The binder covers a mostly helical face of a HigA-family antitoxin (addiction module antidote protein) from Alphaproteobacteria. Leucine, valine and phenylalanine side chains make this surface hydrophobic, with acidic residues and arginines alongside.

Target: MARIVSRCPTHPGALLREDVIPATERSKAEIARLLGISRQHLYDILAERKPVSPEVGVRLGKLFGNGPGLWIRMQAAYDEW

Starting nanobody: EVQLQASGGGFVQPGGSLRLSCAASGSISSLILVGWFRQAPGKEREFVSAIIIRRPDESYYADSVKGRFTISRDNSKNTVYLQMNSLRAEDTATYYCAPGNGSRIGGGYDYWGQGTQVTVSS

This is the structural model for those sequences.
């Protein structure tokens, strides 16, 4: 049974770009280092060109204190669109 | 710094309903998101649901609760709710709510109170 979605769900990269990372007042280079990914990989996620993988989702949840499930569910919802 | 406190737990029969409350010590509008988590004895803490405060009508659920639980907020009461319907024995756990405040990196989960116990048993 299919659900009707009235608008495109937010890519987790958009939440990071627009809300989460700016609130830290830290550079994207520092955030990439803390996540254990390259700056280019982070930029690709923020530009919504690459997904948040399960591994990156776990690291995001740990780093920002909101657990891995949020990031994984956001990406899954975006991917289903 | 906004503190969150979960309440509203109790004993309920399978198939029953319960509404949990997550009260904030400050404005919930200053948060990026609020999440619900649960932990049963002997199990790891798991994600239940989250609402994105800064993005309208966006909420997310673990697969195990989707369609049965609804997260919502009431800004006038500075509170986030978790409406739990069609409860099952496997929903038995201590439930916690937590902020997603990006200003505190590397701290992991801050202590957010004792949580509230939900027990589903016939």
């Amino acid at each position: 049974m299919a659900r009707i979605v009235s608008r495109c769900p937010t890519h987790p990269g958009a939440l990071l770009r627009e809300d989460v990372i700016p609130a830290t007042e830290r550079s994207k280079a520092e955030i990439a280092r803390l996540l254990g990914i390259s700056r280019q990989h982070l930029y690709d996620i923020l530009a919504e060109r690459k997904p948040v993988s399960p591994e990156v989702g776990v690291r995001l949840g740990k780093l920002f204190g909101n657990g891995p499930g949020l990031w994984i569910r956001m990406q899954a919802a975006y991917d289903e669109w | 710094e906004v503190q969150l406190q979960a309440s509203g737990g109790g004993f309920v029969q399978p198939g029953g309903s319960l509404r949990l409350s997550c009260a904030a010590s400050g404005s919930i509008s200053s948060l990026i998101l609020v999440g619900w988590f649960r932990q049963a004895p002997g199990k790891e803490r798991e994600f239940v649901s989250a609402i994105i405060i800064r993005r309208p009508d966006e909420s997310y659920y673990a697969d195990s609760v989707k369609g049965r639980f609804t997260i919502s907020r009431d800004n006038s009461k500075n509170t986030v709710y978790l409406q739990m319907n069609s409860l099952r024995a496997e929903d038995t756990a201590t439930y916690y709510c937590a902020p997603g405040n990006g200003s505190r990196i590397g701290g992991g989960y801050d202590y957010w109170g004792q949580g509230t116990q939900v027990t589903v048993s016939s």

All structures and binding outcomes here come from a model, not from measurement. Residues are numbered sequentially along each chain, not by an antibody scheme. Each variant is compared with the parent sequence, the best design up to that point. Changes are always in the binder, in its CDR loops.

## Variant 1: position 102

What does Gly102→Leu do in CDR3, where the glycine grazes target Val20, Thr24 and Phe64?

Prediction: Binding is essentially unchanged, and the starting sequence stays. The pose shifts, and leucine only brushes target Ala23 and Phe64, apparently adding little useful packing.

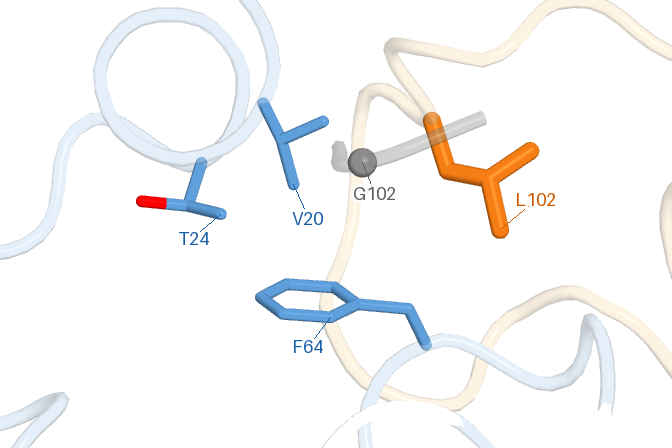
Gly102→Leu near target Val20, Thr24 and Phe64, with the old side chain gray, the new one orange and target residues blue. The close-ups each come from a single predicted structure, whose polar contacts are dashed; the text follows the consensus of the predictions, so the two can differ.

## Variant 2: position 56

Pro56 in CDR2 has no steady contact with the target. Does Pro56→Asn matter?

Prediction: The change is predicted to improve binding and enters the parent sequence. Asparagine merely grazes target Arg7, too little to explain the gain. Removing proline's backbone constraint may help the loop settle.

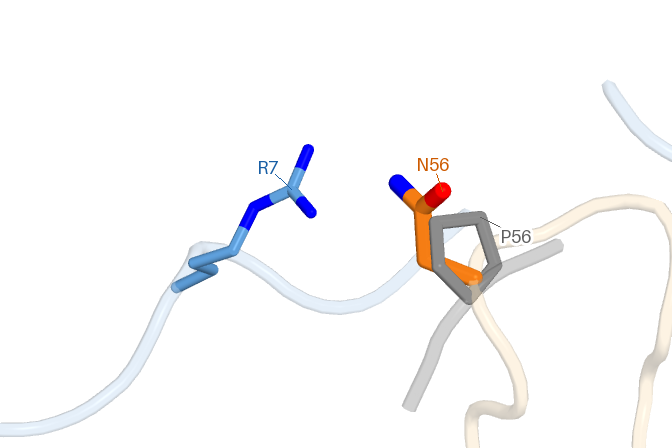
Pro56→Asn beside target Arg7.

## Variant 3: position 52

Ile52 in CDR2 rests against target Leu15 and Leu70. How does Ile52→Phe fare?

Prediction: This variant is predicted to bind worse and is dropped. The ring lies against target Thr10 and Met74 instead, and binder Arg54 loses its salt bridge to target Asp19. Phenylalanine is probably too bulky for isoleucine's place by the leucines.

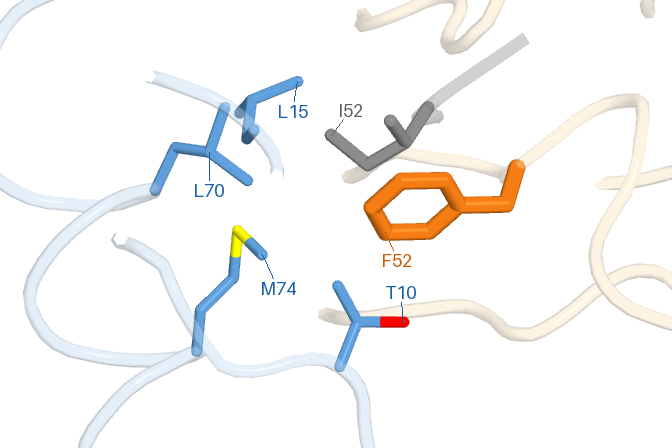
Ile52→Phe with target Thr10, Leu15, Leu70 and Met74.

## Variant 4: position 55

Arg55 in CDR2 forms salt bridges with target Glu18 and Asp19, touches Thr10 and hydrogen-bonds to the Ala14 backbone. What follows from Arg55→Tyr?

Prediction: Predicted binding is much weaker, so arginine stays. Tyrosine contacts target Thr10 and Leu15 and hydrogen-bonds to Ala14 and Asp19, but forms no salt bridges. A neutral side chain seems a poor partner for this acidic pair.

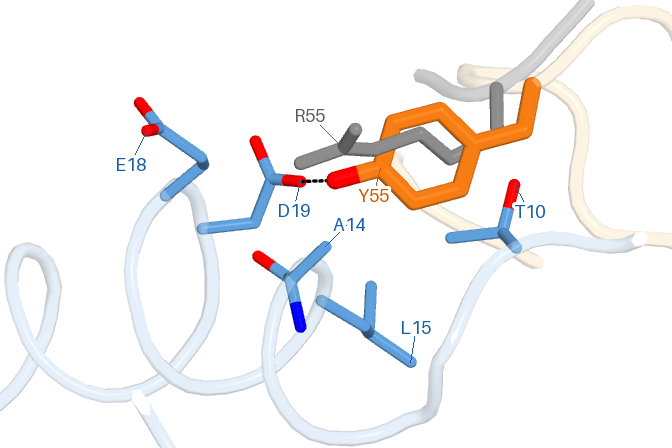
Arg55→Tyr with target Thr10, Ala14, Leu15, Glu18 and Asp19.

## Variant 5: positions 54, 55 and 101

What about Arg54→Lys + Arg55→Lys + Asn101→Gly? Both arginines pair with target Asp19, Arg55 also with Glu18, while Asn101 in CDR3 skims Val20 and Ala23.

Prediction: The combination is predicted to bind more tightly and becomes the parent sequence. Lys55 keeps both salt bridges and adds contact with target Leu15, while Lys54 touches Asp19 without a salt bridge. Gly101 lies lightly against target Val20, Phe64 and Asn66, and binder Ala50 now meets target Leu70. No single change can be credited.

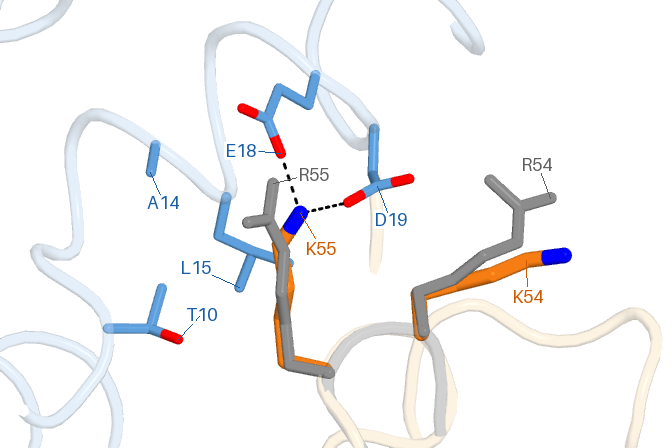
Arg54→Lys and Arg55→Lys near target Leu15, Glu18 and Asp19.

## Variant 6: positions 33, 50 and 101

Leu33 in CDR1 and Ala50 in CDR2 both touch target Leu70, and Gly101 grazes Val20, Phe64 and Asn66. What comes of Leu33→Phe + Ala50→Ile + Gly101→Arg?

Prediction: These changes are predicted to impair binding and are discarded. Phe33 and Ile50 still reach target Leu70, while Arg101 only brushes Ala23. Binder framework residues Phe37 and Phe47 lose contacts with target Asn66, Gly69 and Leu70, suggesting that the added bulk lifts them away.

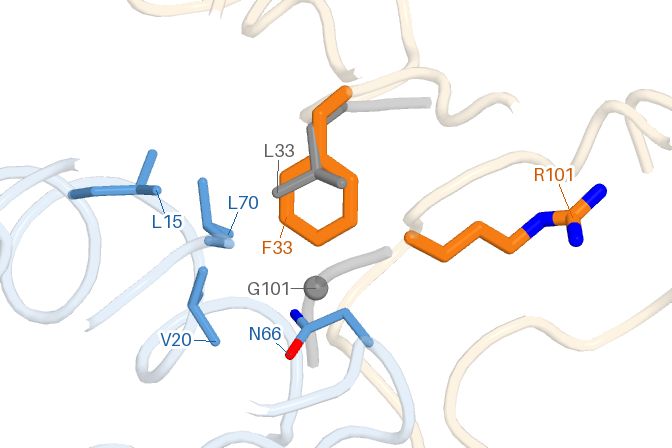
Leu33→Phe and Gly101→Arg with target Leu15, Val20, Asn66 and Leu70.

## Variant 7: position 32

Ile32 in CDR1 sits against target Asp19 and Val20. What is the effect of its isomer, Ile32→Leu?

Prediction: The variant is predicted to bind far more weakly and is set aside. In a shifted pose, leucine meets target Ala14 and Leu15 and makes a backbone hydrogen bond to Asp19. Binder Ala50 and Ile52 lose target Leu70. Isoleucine's branch near the backbone probably matters, since size and hydrophobicity hardly differ.

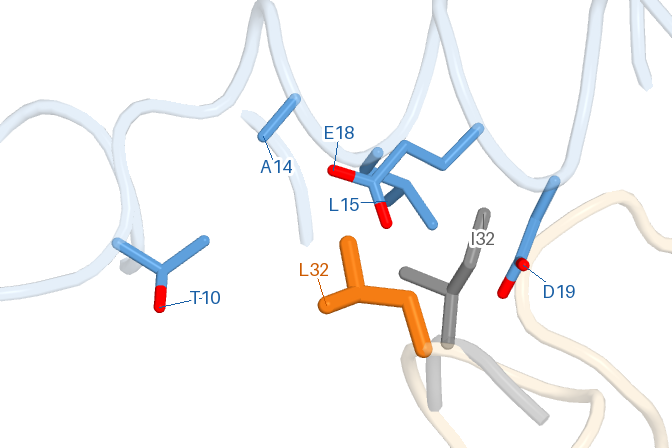
Ile32→Leu near target Ala14, Leu15 and Asp19, with the parent laid onto the new pose.

## Variant 8: positions 33, 52 and 100

Leu33 touches target Leu70, Ile52 touches Leu15 and Leu70, and Gly100 in CDR3 skims Asn66. How does Leu33→Val + Ile52→Val + Gly100→Asp do?

Prediction: Binding is predicted to be far weaker, and the parent sequence stands. The model cannot place this variant reliably, so contacts offer no explanation. Shortened hydrophobic side chains or the new negative charge could be responsible.

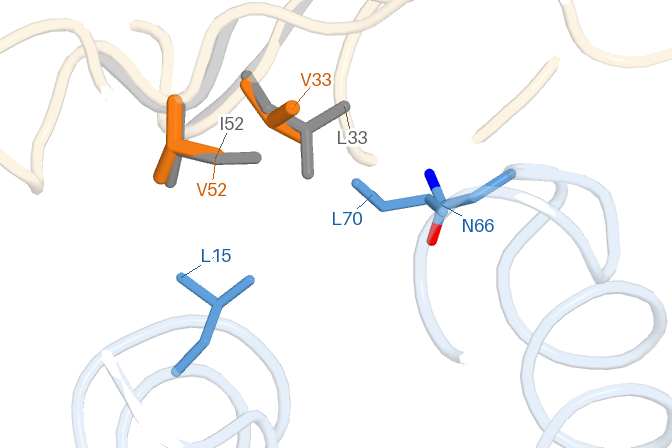
Leu33→Val and Ile52→Val near target Leu15, Asn66 and Leu70, laid onto the parent's pose.

## Variant 9: position 103

Ser103 in CDR3 makes only glancing contact with target Ala23. What does Ser103→Trp bring?

Prediction: Predicted binding stays about level, and serine is kept. Tryptophan rests on target Thr24, but binder Ile105 loses target Arg26, and binder Gly106 loses its backbone hydrogen bond to target Leu63. Gain and losses may cancel.

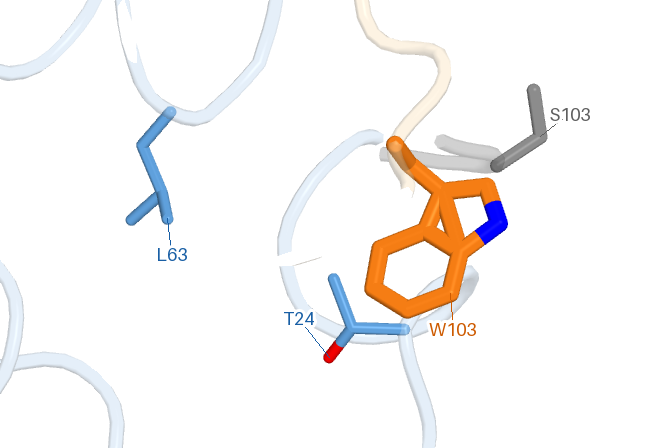
Ser103→Trp with target Thr24 and Leu63, the parent laid onto the new pose.

## Variant 10: positions 52, 55 and 104

What happens with Ile52→Leu + Lys55→Thr + Arg104→Lys? Ile52 contacts the target's Leu15 and Leu70, Lys55 pairs with Glu18 and Asp19, and Arg104 in CDR3 grazes Leu63 and Phe64.

Prediction: The set is predicted to weaken binding greatly and is not kept. The pose moves, Leu52 lands on target Thr10, and Thr55 hardly reaches that residue. Lys104 gains a salt bridge to target Glu25, which apparently cannot offset the losses in CDR2.

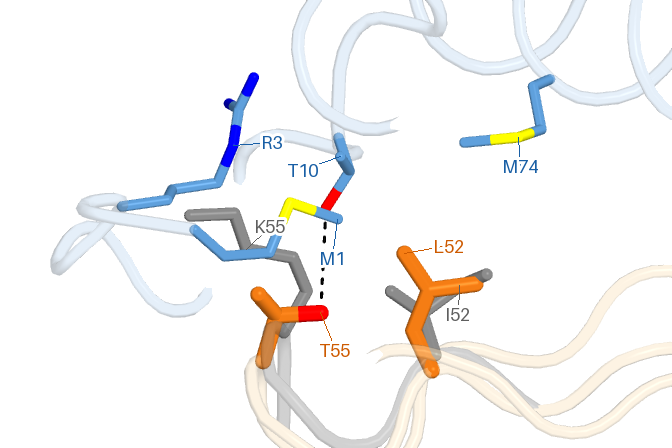
Ile52→Leu and Lys55→Thr with target Met1, Arg3, Thr10 and Met74, the parent laid onto the new pose.

## Variant 11: position 102

In the present parent sequence, Gly102 skims target Val20, Ala23, Thr24 and Phe64. What does Gly102→Leu do here?

Prediction: Once more, predicted binding hardly moves, and glycine stays. Leucine just brushes target Phe64, so it seems to be accommodated without gripping anything.

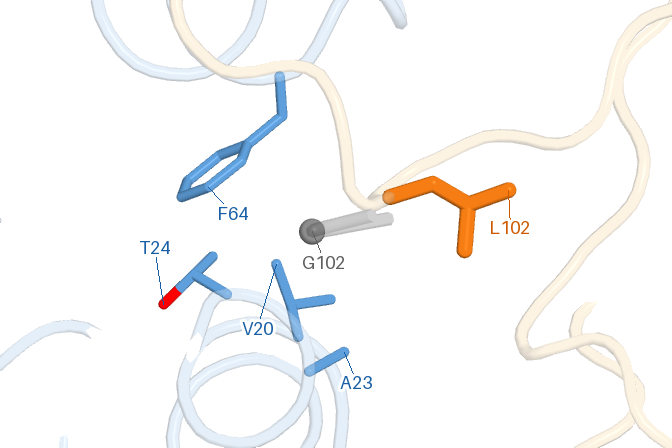
Gly102→Leu with target Val20, Ala23, Thr24 and Phe64.

## Variant 12: position 101

Gly101 lies lightly against target Val20, Phe64 and Asn66. How does Gly101→Arg fare alone?

Prediction: It is predicted to bind worse and is dropped. Arginine forms a salt bridge with target Asp19, but binder Ala50, Ile105 and Gly106 lose their contacts with target Leu70, Thr24 and Leu63, respectively. The long side chain probably disturbs how CDR3 sits, and it may also account for variant 6.

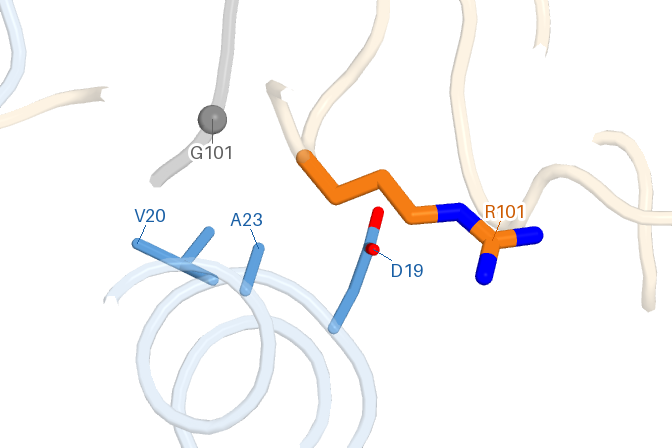
Gly101→Arg with target Asp19, Val20 and Ala23.

## Variant 13: positions 32, 58 and 103

Ile32 contacts target Asp19 and Val20, Glu58 in CDR2 hydrogen-bonds to Thr10, and Ser103 grazes Ala23. What results from Ile32→Leu + Glu58→Asp + Ser103→Leu?

Prediction: Predicted binding is much weaker, leaving the parent sequence in place. Asp58 trades target Thr10 for a salt bridge with Arg7, and Leu103 skims Phe64. The pose shifts, with Leu32 on target Ala14 and Leu15 as in variant 7, so that change alone could explain the loss.

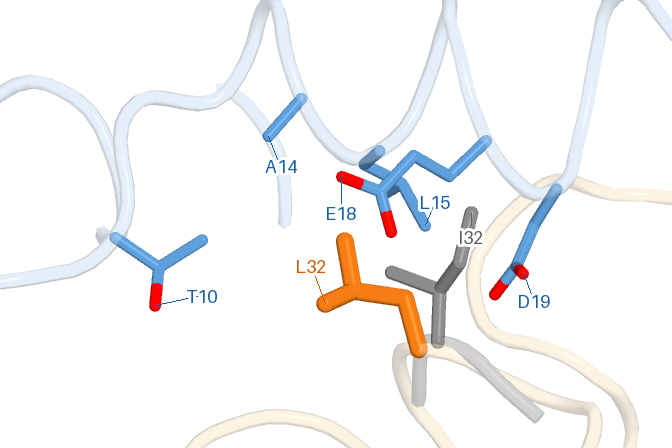
Ile32→Leu near target Ala14, Leu15 and Asp19, the parent laid onto the new pose.

## Variant 14: position 55

Lys55 lies along target Thr10 and Leu15 and pairs with Glu18 and Asp19. What does Lys55→Asn do?

Prediction: The change is predicted to impair binding severely, so lysine remains. The pose shifts, and asparagine turns to target Arg7, hydrogen-bonding to Thr10 and the Cys8 backbone. As with tyrosine, hydrogen bonds appear unable to replace the positive charge.

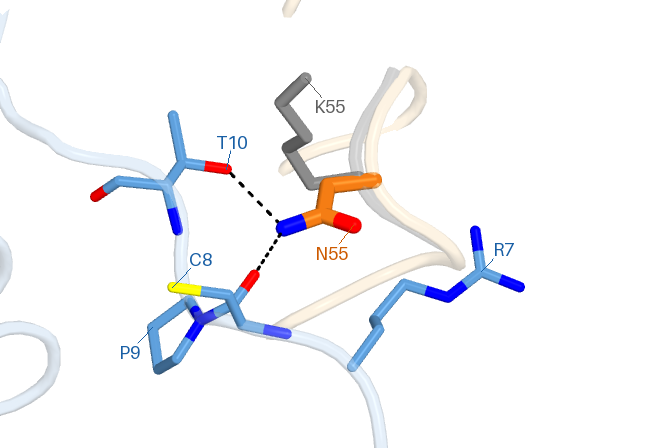
Lys55→Asn with target Arg7, Cys8, Pro9 and Thr10, the parent laid onto the new pose.

## Variant 15: positions 58, 102 and 103

Glu58 hydrogen-bonds to the side chain and backbone of target Thr10, while Gly102 and Ser103 lightly touch the area around Ala23. How does Glu58→Leu + Gly102→Ser + Ser103→Arg turn out?

Prediction: This variant is predicted to bind far worse and is discarded. All the new side chains make only glancing contact, and binder Ala50 and Ile52 lose target Leu70. Leucine cannot make glutamate's hydrogen bonds, a plausible cause that is not tested alone.

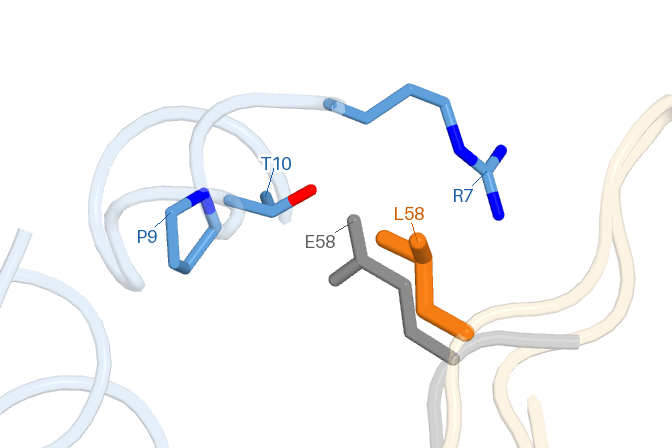
Glu58→Leu with target Arg7, Pro9 and Thr10.

## Variant 16: positions 54, 55 and 102

What of Lys54→Pro + Lys55→Asn + Gly102→Thr? Lys54 touches target Asp19, Lys55 pairs with Glu18 and Asp19, and Gly102 skims the patch around Phe64.

Prediction: The changes are predicted to weaken binding sharply, and none is kept. In a shifted pose, Pro54 has no lasting contact, Asn55 meets target Arg7, and Thr102 brushes Ala23. Given variant 14, losing Lys55 is probably enough.

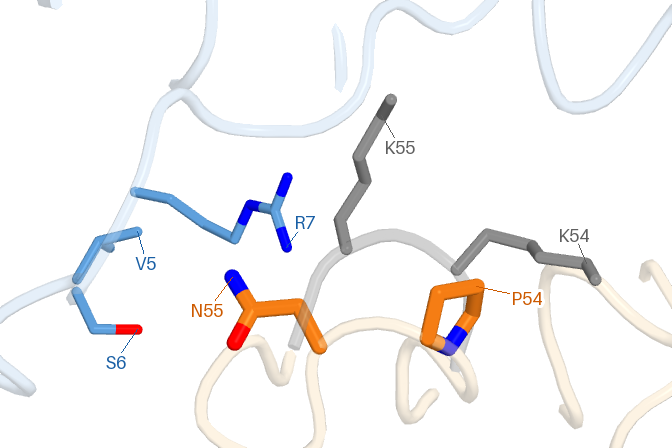
Lys54→Pro and Lys55→Asn with target Val5, Ser6 and Arg7, the parent laid onto the new pose.

## Variant 17: positions 52, 58 and 105

Ile52 contacts target Leu15 and Leu70, Glu58 holds Thr10, and Ile105 in CDR3 nestles against Thr24, Arg26 and Leu63. What follows from Ile52→Met + Glu58→Gln + Ile105→Tyr?

Prediction: The variant is predicted to bind much more weakly and is dropped. No dependable pose emerges. Each change alters an established contact, so the cause cannot be assigned.

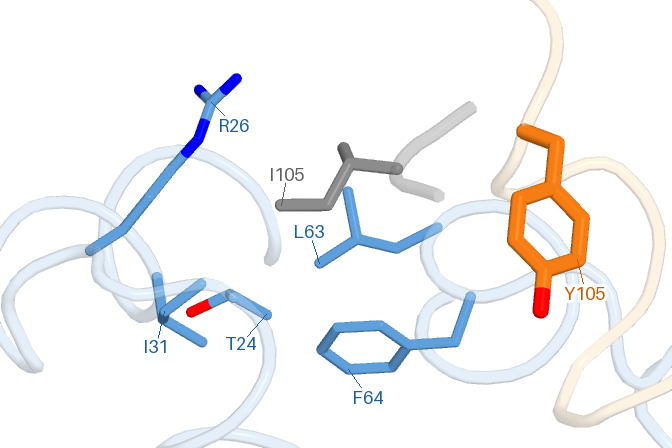
Ile105→Tyr near target Thr24, Arg26, Leu63 and Phe64, laid onto the parent's pose.

## Variant 18: position 33

Leu33 rests on target Leu70. What is the effect of Leu33→Ala?

Prediction: Predicted binding is about the same, and leucine stays. The pose shifts, and the backbones of Ala33 and binder Ile32 hydrogen-bond to target Asp19. These bonds may offset the lost packing, though a similar rearrangement accompanies a large loss in variant 7, so contacts explain this poorly.

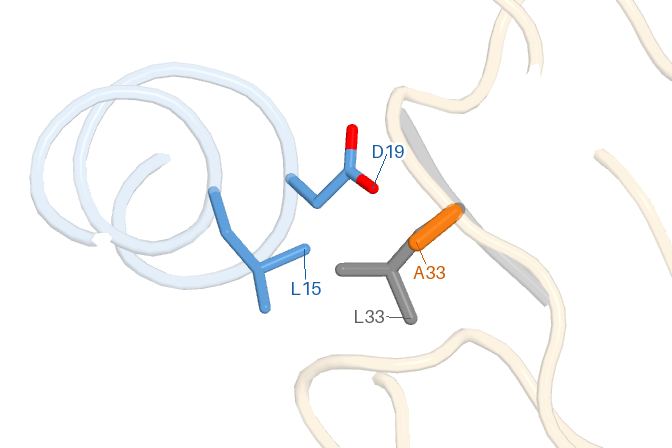
Leu33→Ala with target Leu15 and Asp19, the parent laid onto the new pose.

## Variant 19: position 102

Gly102 grazes target Val20, Ala23, Thr24 and Phe64. How does Gly102→Phe fare?

Prediction: The change is predicted to strengthen binding and is carried forward. The ring packs against target Val20, Phe64 and Trp71, and binder Tyr60 gains contact with target Ala77. A large, flat side chain seems to fill a hydrophobic recess that leucine only brushes.

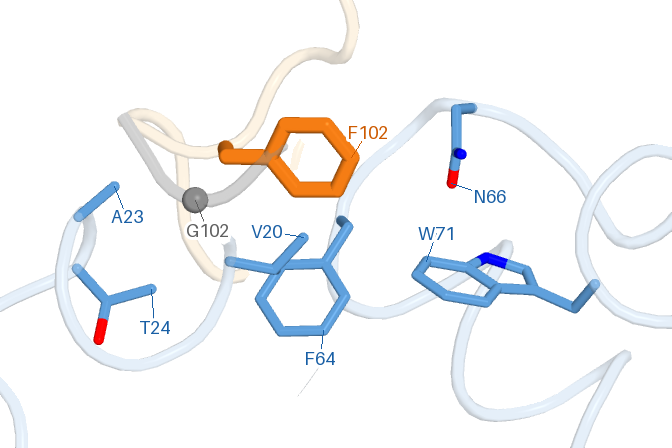
Gly102→Phe with target Val20, Phe64 and Trp71.

## What the target wants

The best design carries Arg54→Lys + Arg55→Lys + Pro56→Asn + Asn101→Gly + Gly102→Phe. It is predicted to bind far better than the starting nanobody, with a confidently modelled interface.

Final design: EVQLQASGGGFVQPGGSLRLSCAASGSISSLILVGWFRQAPGKEREFVSAIIIKKNDESYYADSVKGRFTISRDNSKNTVYLQMNSLRAEDTATYYCAPGGFSRIGGGYDYWGQGTQVTVSS

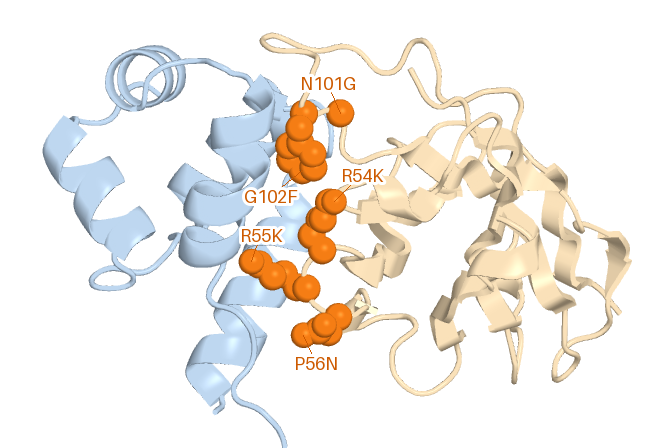
The final complex, with the target pale blue, the binder pale orange and side chains that differ from the start as orange spheres.

The predictions favor a long, positively charged side chain at binder position 55, facing target Glu18 and Asp19. They favor isoleucine at 32 against target Asp19 and Val20, isoleucine at 52 against Leu15 and Leu70, and phenylalanine at 102 against Val20, Phe64 and Trp71. Asparagine is preferred to proline at 56, while 33 tolerates alanine and 103 tryptophan.

Glu58 on target Thr10 and Ile105 on Thr24, Arg26 and Leu63 look worth keeping, although neither is changed alone. The binder's framework, never varied, also contributes: Phe37, Phe47 and Tyr60 cover the target from Asn66 to Ala77, and Asp63 pairs with target Arg73.

The predictions argue against a neutral residue at 55, leucine at 32, phenylalanine at 52 and arginine at 101. A new salt bridge or hydrogen bond appears to be worth little here when it costs existing packing.